The target is the nuclear movement protein NudC from Malassezia, or possibly one domain of it. The site considered here spans a set of strands with neighbouring loops and short helices, and a helical stretch near the C-terminus.

Target sequence: MTLDADEYSKLSLDEQNEYDTKQRKQEHAEQAALPYRWSQKLDHVEVNVPVPSGTRARQVQVTFKSKALSVKVNETVFVEGALPKPVKVDECTWTIDGDILSVHLEKANQNEWWPHVVTHHPKIDTSKIAPEDSKLSDLDGETRAMVEKMMMENRQKVCSS

The starting design is a 65-residue minibinder with an N-terminal loop and two helices: QFAIGGFEIDVRNEADMFRAIRRLRPLLQRMLREGSSPEERRRAMRIARRLARRIIRRYARARRQ

Predicted starting complex, target first:
């Protein structure tokens, strides 16, 4: 049973706490039942899709559209539907590592939280998300430096040969 | 196994890791040439960093086995 804001505000503090606990448990159960796990920062959504062991890249079809996602392995749909908000298609990617197919969705609006990945799947309560989740990276510097060094090595090889 | 955007990559040791990261160079050069704006260069670098991080994580996992 889901209450609107007026009905919630009429509850006692003890009733509000009991209601909030029940809602959190329901949300957790619905998210756990999904065939994937997902997380987000303000600028992107990551979707982690378990796939059959031994899945190869040539068996995977991922289609990115501004407001749609399709993830298939061979003839089987694993995730398909309308996105709740637009993405920057040119910046969306996917990878396979072992038995996990990881999808990166770059948000077009990087100042809002998504309540779900696709519109026909259960929502999360975005009002509880901590504002600083979007900005923790103490490993990006080393990765950035390695990529930049690789690009500089190409320039140096041309000059010396 | 391990793949980036449909391209399968073998990352068994450190030499494989650097070879895999070097394979990002043609993609970056194509993106940078086609998009010469500072914004397009920043986009290419963001994508390359993300993919390189995946390669490095794969190598770290392979080392533990």
């Amino acid at each position: 049973m889901t209450l609107d804001a007026d009905e919630y505000s009429k509850l006692s503090l003890d009733e509000q706490n009991e209601y909030d606990t029940k809602q959190r448990k329901q949300e957790h159960a619905e998210q756990a039942a999904l065939p994937y796990r997902w997380s987000q920062k303000l600028d992107h959504v990551e979707v982690n899709v378990p796939v059959p062991s031994g899945t190869r890249a040539r068996q995977v079809q991922v289609t990115f559209k501004s407001k749609a996602l399709s993830v298939k392995v061979n003839e089987t749909v694993f995730v398909e539907g309308a996105l709740p908000k637009p993405v920057k298609v040119d910046e969306c990617t996917w990878t396979i590592d072992g038995d996990i197919l990881s999808v990166h969705l770059e948000k077009a609006n990087q100042n809002e939280w998504w309540p779900h990945v696709v519109t026909h799947h259960p929502k999360i309560d975005t009002s509880k998300i901590a504002p600083e989740d979007s900005k923790l990276s103490d490993l990006d510097g080393e990765t950035r430096a390695m990529v930049e060094k690789m690009m500089m090595e190409n320039r140096q090889k041309v000059c010396s040969s | 196994q391990f793949a980036i955007g449909g391209f399968e990559i073998d990352v068994r040791n450190e030499a494989d890791m650097f070879r895999a990261i070097r394979r990002l160079r043609p993609l970056l050069q194509r993106m940078l040439r086609e998009g010469s704006s500072p914004e397009e260069r920043r986009r290419a670098m963001r994508i390359a960093r993300r993919l390189a991080r995946r390669i490095i994580r794969r190598y770290a996992r392979a080392r533990r086995q």

All structures and effects on binding here are computed, not measured, and reflect how a structure prediction model judges the interface. Each round makes substitutions in the working design, the best binder so far. Residues belong to the binder unless assigned to the target.

Round 1. What do R49E and L51N, both in helix 2, do to the starting design?

Prediction: The modelled interface deteriorates. The substitutions reverse a charge and make a hydrophobic position polar, but neither design docks reliably, so contacts cannot explain the result.

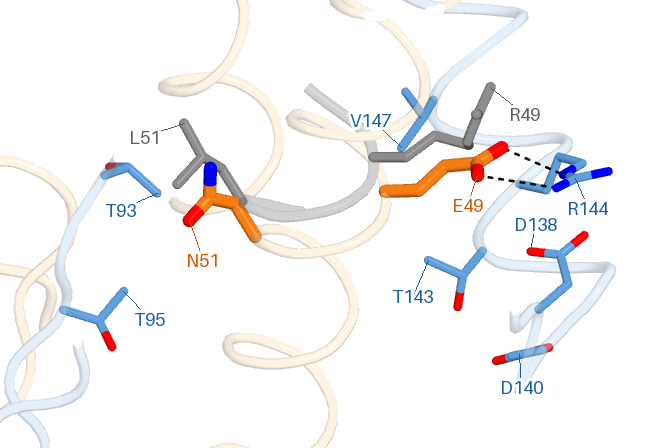
R49E and L51N near target Thr143, Arg144 and Val147, with old side chains gray, new ones orange and target residues blue. Dashes in these pictures mark polar contacts in a single prediction; the text goes by what most predictions agree on, which may be fewer bonds.

Round 2. How does the design respond to M45F and R61K in helix 2?

Prediction: The modelled interface holds level. Position 45 stays hydrophobic, position 61 stays positive, and the binder's placement stays uncertain. Neither substitution is kept.

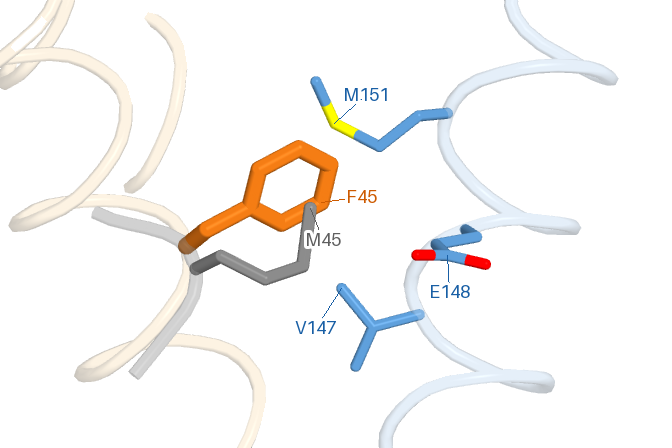
M45F beside target Val147, Glu148 and Met151.

Round 3. What follows from A3F and E8Q in the loop, with R53K in helix 2?

Prediction: The modelled interface deteriorates. The loop gains a ring and loses a negative charge, but without a dependable pose the cause is unclear.

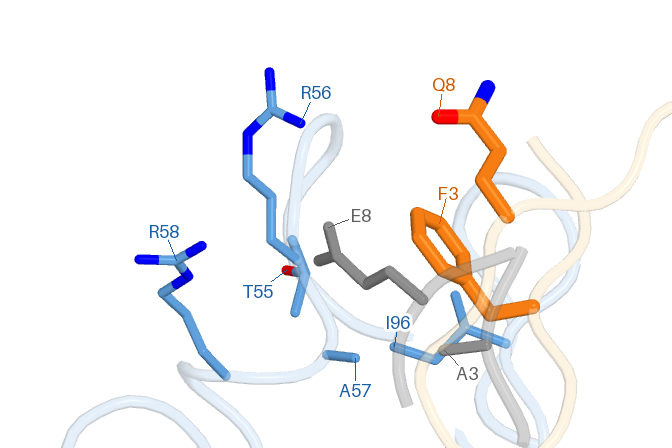
A3F and E8Q with target Arg56, Ala57 and Ile96.

Round 4. What if helix 2 takes R50E and R54W?

Prediction: The result is a deterioration of the modelled interface. An acid and a bulky aromatic replace positive side chains, and the binder still finds no settled position.

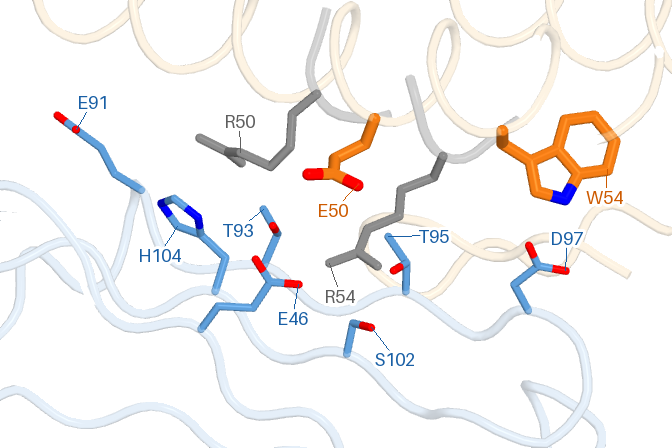
R50E and R54W near target Glu46, Glu91, Thr93 and His104.

Round 5. What comes of E8W in the loop and R46Y in helix 2?

Prediction: The modelled interface deteriorates. Both trade charge for an aromatic ring, with no trustworthy contacts to interpret. The starting sequence remains the working design.

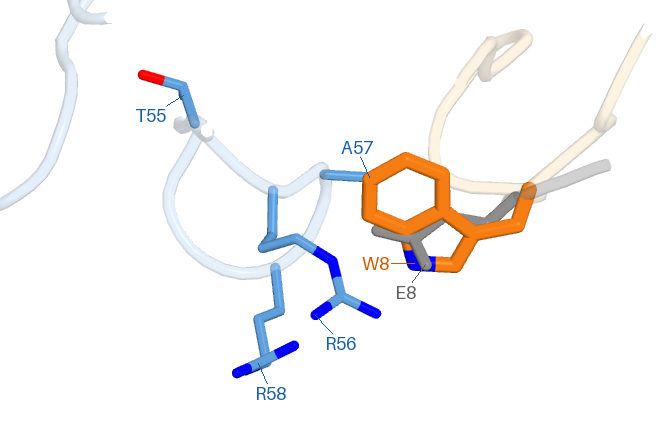
E8W beside target Thr55, Arg56, Ala57 and Arg58.

Round 6. How do R43A and R54K in helix 2 fare?

Prediction: The modelled interface improves, and a credible pose emerges. Ala43 rests against target Glu91, while Lys54 forms a salt bridge with target Glu46 and lies against Thr95 on a target strand. Shorter side chains may let the helix settle, though neither can be credited alone. Both enter the working design.

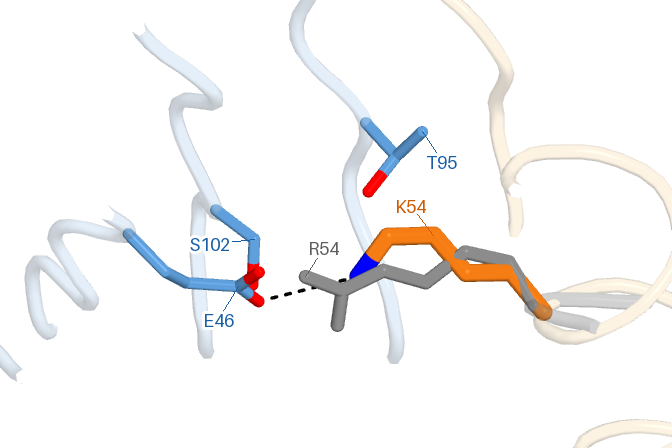
R54K with target Glu46, Thr95 and Ser102.

Round 7. What is the effect of I21L and Q29E in helix 1?

Prediction: The modelled interface is essentially unchanged. Leucine, similar in size and hydrophobicity, takes over isoleucine's contact with target Met150, and position 29 makes no lasting contact either way. The pose shifts and Arg25 leaves target Asn154. The pair is set aside.

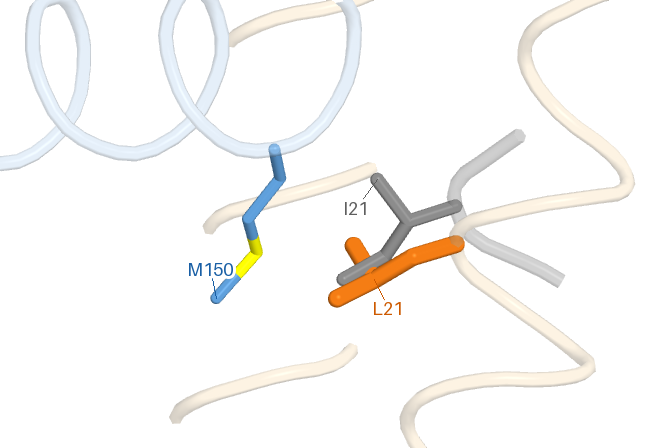
I21L beside target Met150.

Round 8. What happens with E8Y in the loop, F18I in helix 1 and R53L in helix 2?

Prediction: The modelled interface deteriorates, and the pose becomes unreliable. In the working design, Glu8 forms a salt bridge with target Arg56 and a hydrogen bond to the backbone of target Ala57, while Arg53 pairs with target Asp140. Losing these charge pairs probably matters more than changing Phe18, which has no steady partner at this stage.

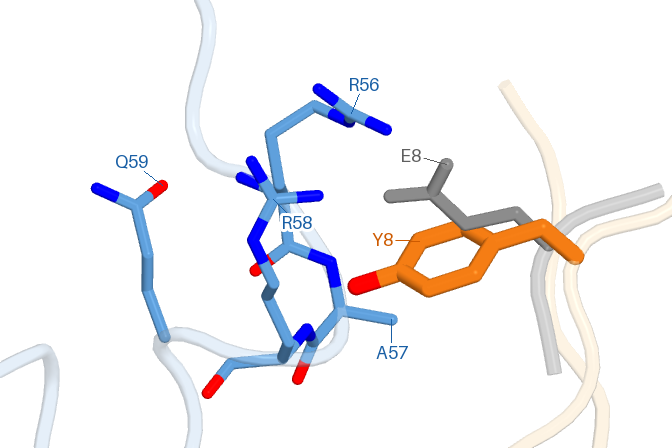
E8Y, laid onto the earlier design's pose, near target Arg56 and Ala57.

Round 9. Where do R22E and Q29E in helix 1, with A60L in helix 2, lead?

Prediction: The modelled interface improves. Leu60 just grazes target Leu139, where alanine made no steady contact. Positions 22 and 29 stay clear of the target, and Arg25 loses target Asn154. Added hydrophobic reach or a lower positive charge might help, but the contacts explain little. All three are carried forward.

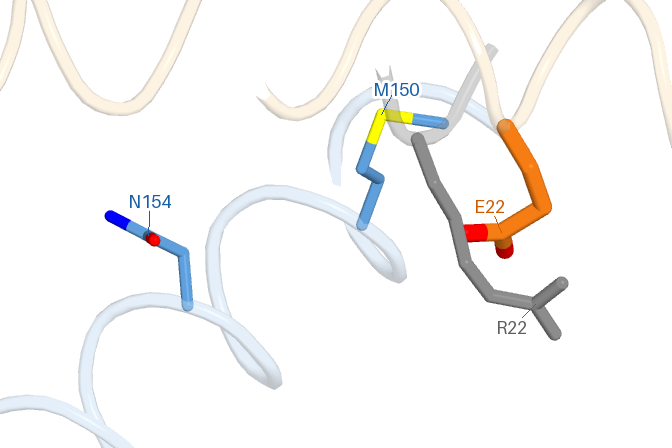
R22E with target Met150 and Asn154.

Round 10. What do A3D in the loop and R50A in helix 2 bring?

Prediction: The modelled interface deteriorates sharply, leaving no dependable pose. Arg50 normally hydrogen-bonds to the target's Glu91 backbone, Thr93 and His104, and pairs with its Glu106. Alanine cannot supply that network. Aspartate also puts a charge where Ala3 lies against hydrophobic target Ile96, so either substitution could be responsible.

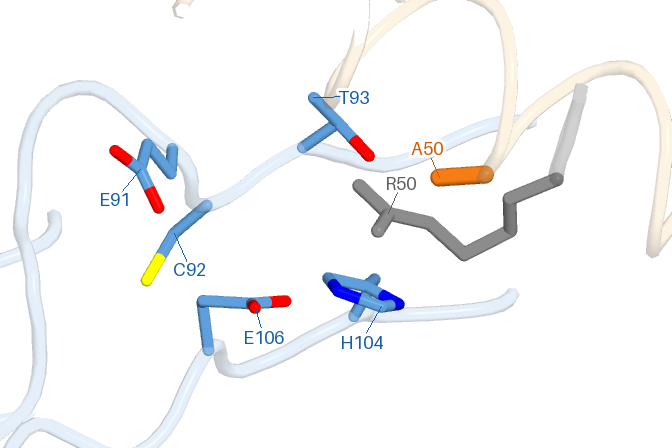
R50A facing target Glu91, Thr93, His104 and Glu106.

Round 11. How does E8F in the loop, with E22Q in helix 1, turn out?

Prediction: Deterioration of the modelled interface is severe, and docking becomes uncertain. Phenylalanine can replace neither Glu8's salt bridge to target Arg56 nor its hydrogen bond to target Ala57. Since Glu22 has no steady partner, position 8 is the likelier cause, consistent with the earlier losses involving it.

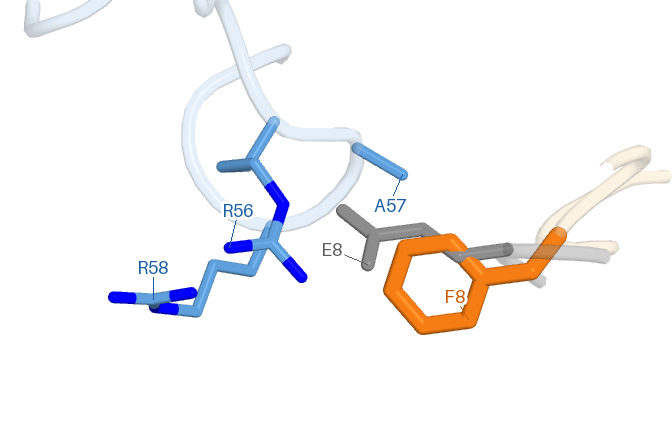
E8F, laid onto the earlier design's pose, near target Arg56, Ala57 and Arg58.

Round 12. What about the neighbouring helix 2 substitutions I56V and R57Q?

Prediction: The modelled interface improves. Val56 keeps isoleucine's contacts with target Thr143 and Met146 and adds Val147. Gln57 meets target Thr143, whereas arginine had no steady partner. Arg49 gains a salt bridge to target Glu148, although Lys54 leaves target Thr95. The smaller pair may fit the target helix more closely, and both are kept.

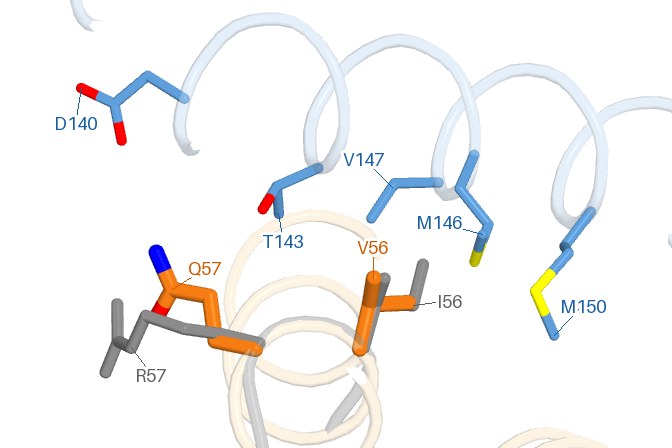
I56V and R57Q, with the old binder laid onto the new pose, near target Thr143, Met146 and Val147.

Round 13. What results from M17W in helix 1 with K54N and L60R in helix 2?

Prediction: The modelled interface deteriorates greatly, and the binder loses its defined placement. Tryptophan may crowd Met17's spot against target Met146 and Met150. Asparagine cannot keep Lys54's salt bridge to target Glu46, and arginine replaces a leucine now lying against target Glu142. These effects cannot be separated.

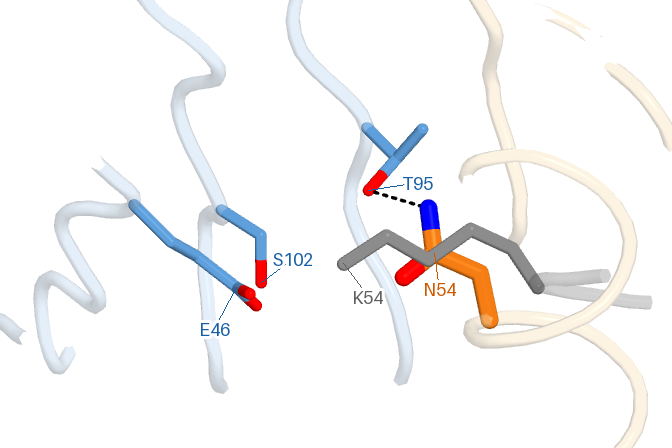
K54N near target Glu46, Thr95 and Ser102.

Round 14. What do G5N in the loop and I21L in helix 1 do together?

Prediction: The modelled interface deteriorates steeply. Asn5 keeps glycine's backbone pairing with target Trp94, adds a hydrogen bond to that backbone and touches target Thr93. Leu21 still meets target Met150. However, Ala3 loses its side-chain contact with target Ile96, and Arg49 its bridge to target Glu148. These changes only partly explain so large a drop.

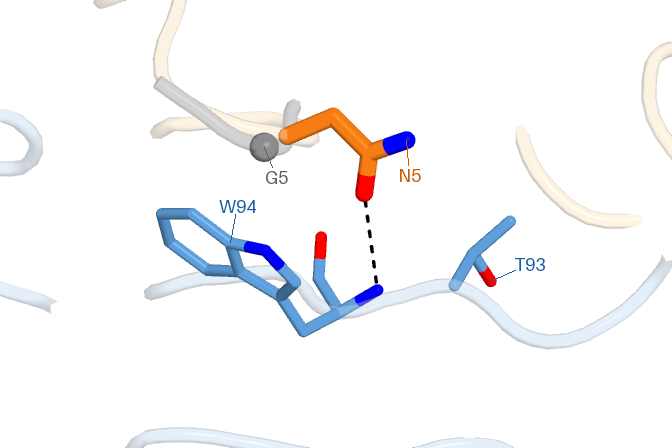
G5N beside target Thr93 and Trp94.

Round 15. How do R61A and R64A, at the end of helix 2, affect the design?

Prediction: The modelled interface deteriorates. The alanines give up Arg61's salt bridge to target Asp97 and Arg64's faint contact with target Leu139, and Met17 separates from target Met146. Positive charge here plausibly suits the acidic surface nearby.

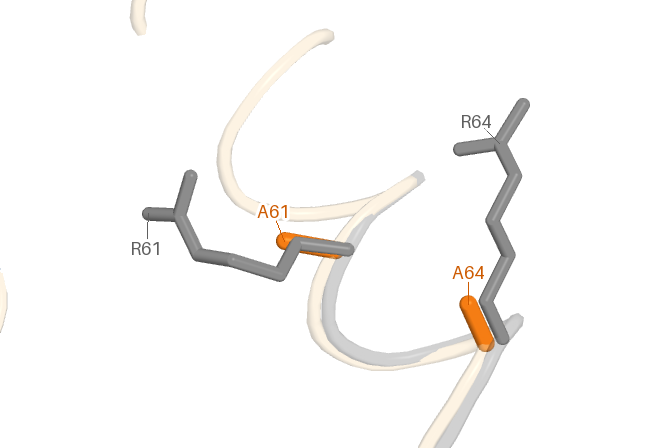
R61A and R64A, with the old binder laid onto the new pose and no target residue close enough to draw.

Round 16. What changes with A3Q in the loop and L32I in helix 1?

Prediction: The modelled interface comes out about even. Position 3 gives up its backbone bond and packing with target Ile96 and only brushes target Val62, while position 32 stays out of contact. Gln1, Phe2 and Ile4 lose contacts, but Phe7 gains backbone bonds to target Trp94 and Ile96. The loop appears to slide along the strand, exchanging partners. Neither substitution is kept.

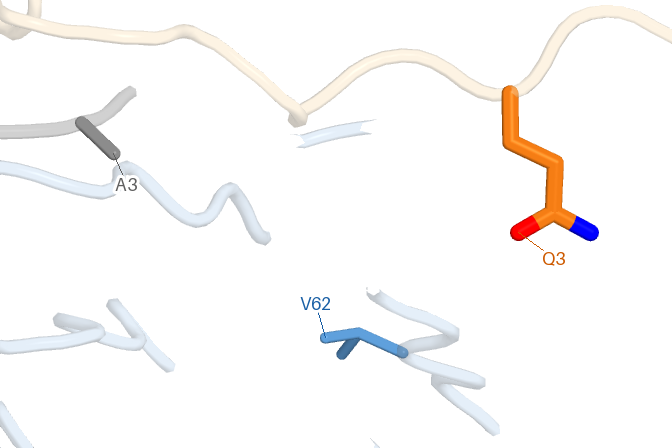
A3Q, with the old binder laid onto the new pose, near target Val62.

Round 17. What is the outcome of F18Y in helix 1 with R46Y and R61K in helix 2?

Prediction: The modelled interface deteriorates markedly, and no reliable pose remains. Tyr46 cannot keep arginine's salt bridge to target Glu91, although it removes a like charge near target Lys88. Tyr18 adds a hydroxyl where phenylalanine now touches target Met150, while Lys61 retains the charge that pairs with target Asp97. The lost bridge is a plausible but unproven cause.

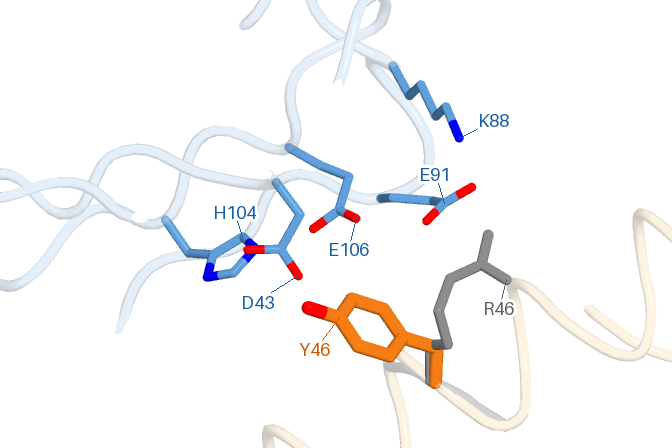
R46Y, laid onto the earlier design's pose, near target Lys88, Glu91 and Glu106.

Round 18. How do M17F and E29D in helix 1 combine with M45L in helix 2?

Prediction: A large deterioration of the modelled interface follows. Phe17 keeps target Met150 but loses Met146, Leu45 loses methionine's contact with target Met151, and position 29 remains unengaged. The pose shifts and the loop slides much as in round 16. That slide was tolerated there, which suggests the lost methionine contacts are the greater cost.

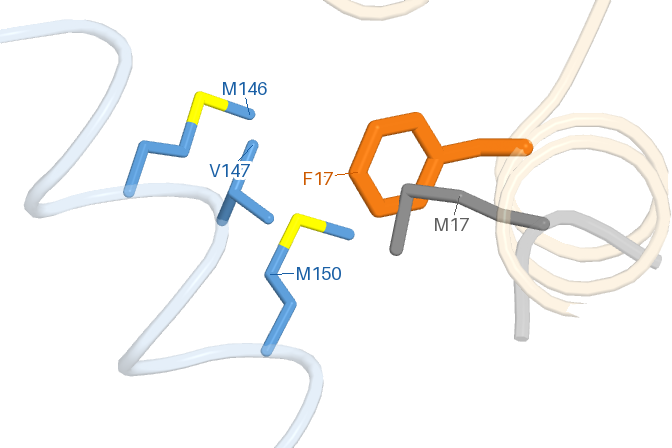
M17F near target Met146, Val147 and Met150.

Round 19. What happens with F2N and G5N in the loop and I21L in helix 1?

Prediction: The modelled interface improves greatly, in a shifted pose. Phe2 lay against target Asp97, whereas Asn2 hydrogen-bonds to the backbone of target Asp90 and Cys92 and touches Thr93. Asn5 lies against target Thr93 and Trp94, bonding to the latter's backbone. Gly6 and Phe7 now pair with the backbone of target Trp94 and Ile96, respectively. Gln1 and Ala3 lose their strand contacts, and Leu21 leaves target Met150.

Only F2N distinguishes this variant from round 14, so it makes the difference in this combination, perhaps by anchoring the loop in a new register. All three are kept.

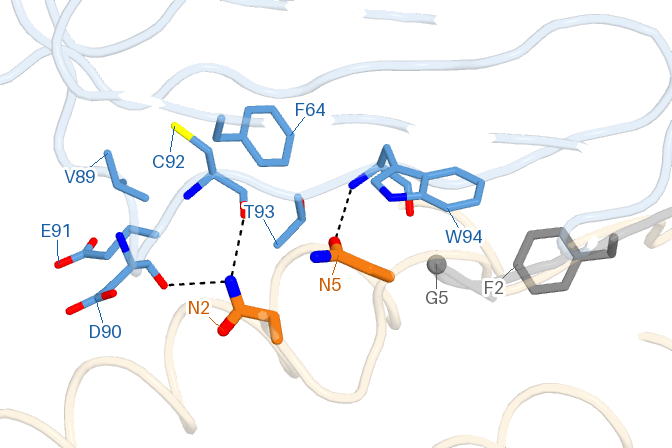
G5N and F2N with target Asp90, Cys92, Thr93 and Trp94.

The best design overall is this last one, with a confidently modelled interface far better than the start's. It carries F2N, G5N, I21L, R22E, Q29E, R43A, R54K, I56V, R57Q and A60L.

Final sequence: QNAINGFEIDVRNEADMFRALERLRPLLERMLREGSSPEERRAAMRIARRLARKIVQRYLRARRQ

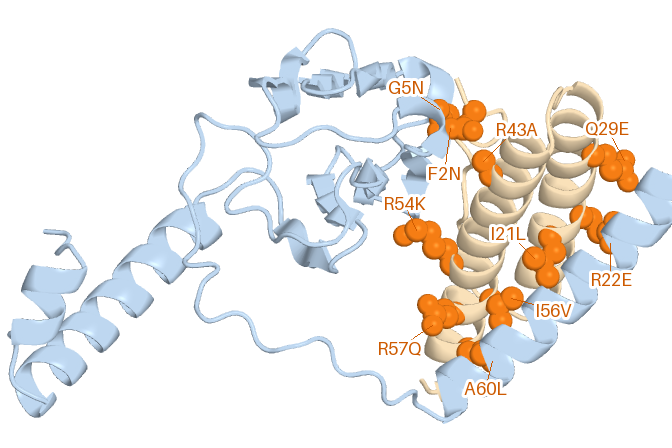
The whole final complex, with the target pale blue, the binder pale orange and side chains that differ from the start as orange spheres.

The predictions favor a loop that pairs its backbone with the target strand at Trp94 and Ile96, supported by asparagines at binder positions 2 and 5. Against the target helix bearing Thr143, Met146, Val147 and Met151, they favor methionines at 17 and 45 and aliphatic side chains such as Leu28, Val56 and Leu60, with polar Gln57 reaching target Asp140.

They also favor complementary charges: Glu8 facing target Arg56, and positive side chains at 46, 49, 53, 54 and 58 facing target Glu91, Glu148, Asp140, Glu46 and Asp97, respectively. Arg50 supplies hydrogen bonds around target Thr93 and His104, next to a small Ala43 at target Glu91.

The changes to avoid appear to be aromatics at 8, 17 or 46, loss of positive charge at 50, 53 or 54, and the Asn5 and Leu21 pair without Asn2. Because the substitutions come in groups, most of these single-position preferences remain inferences.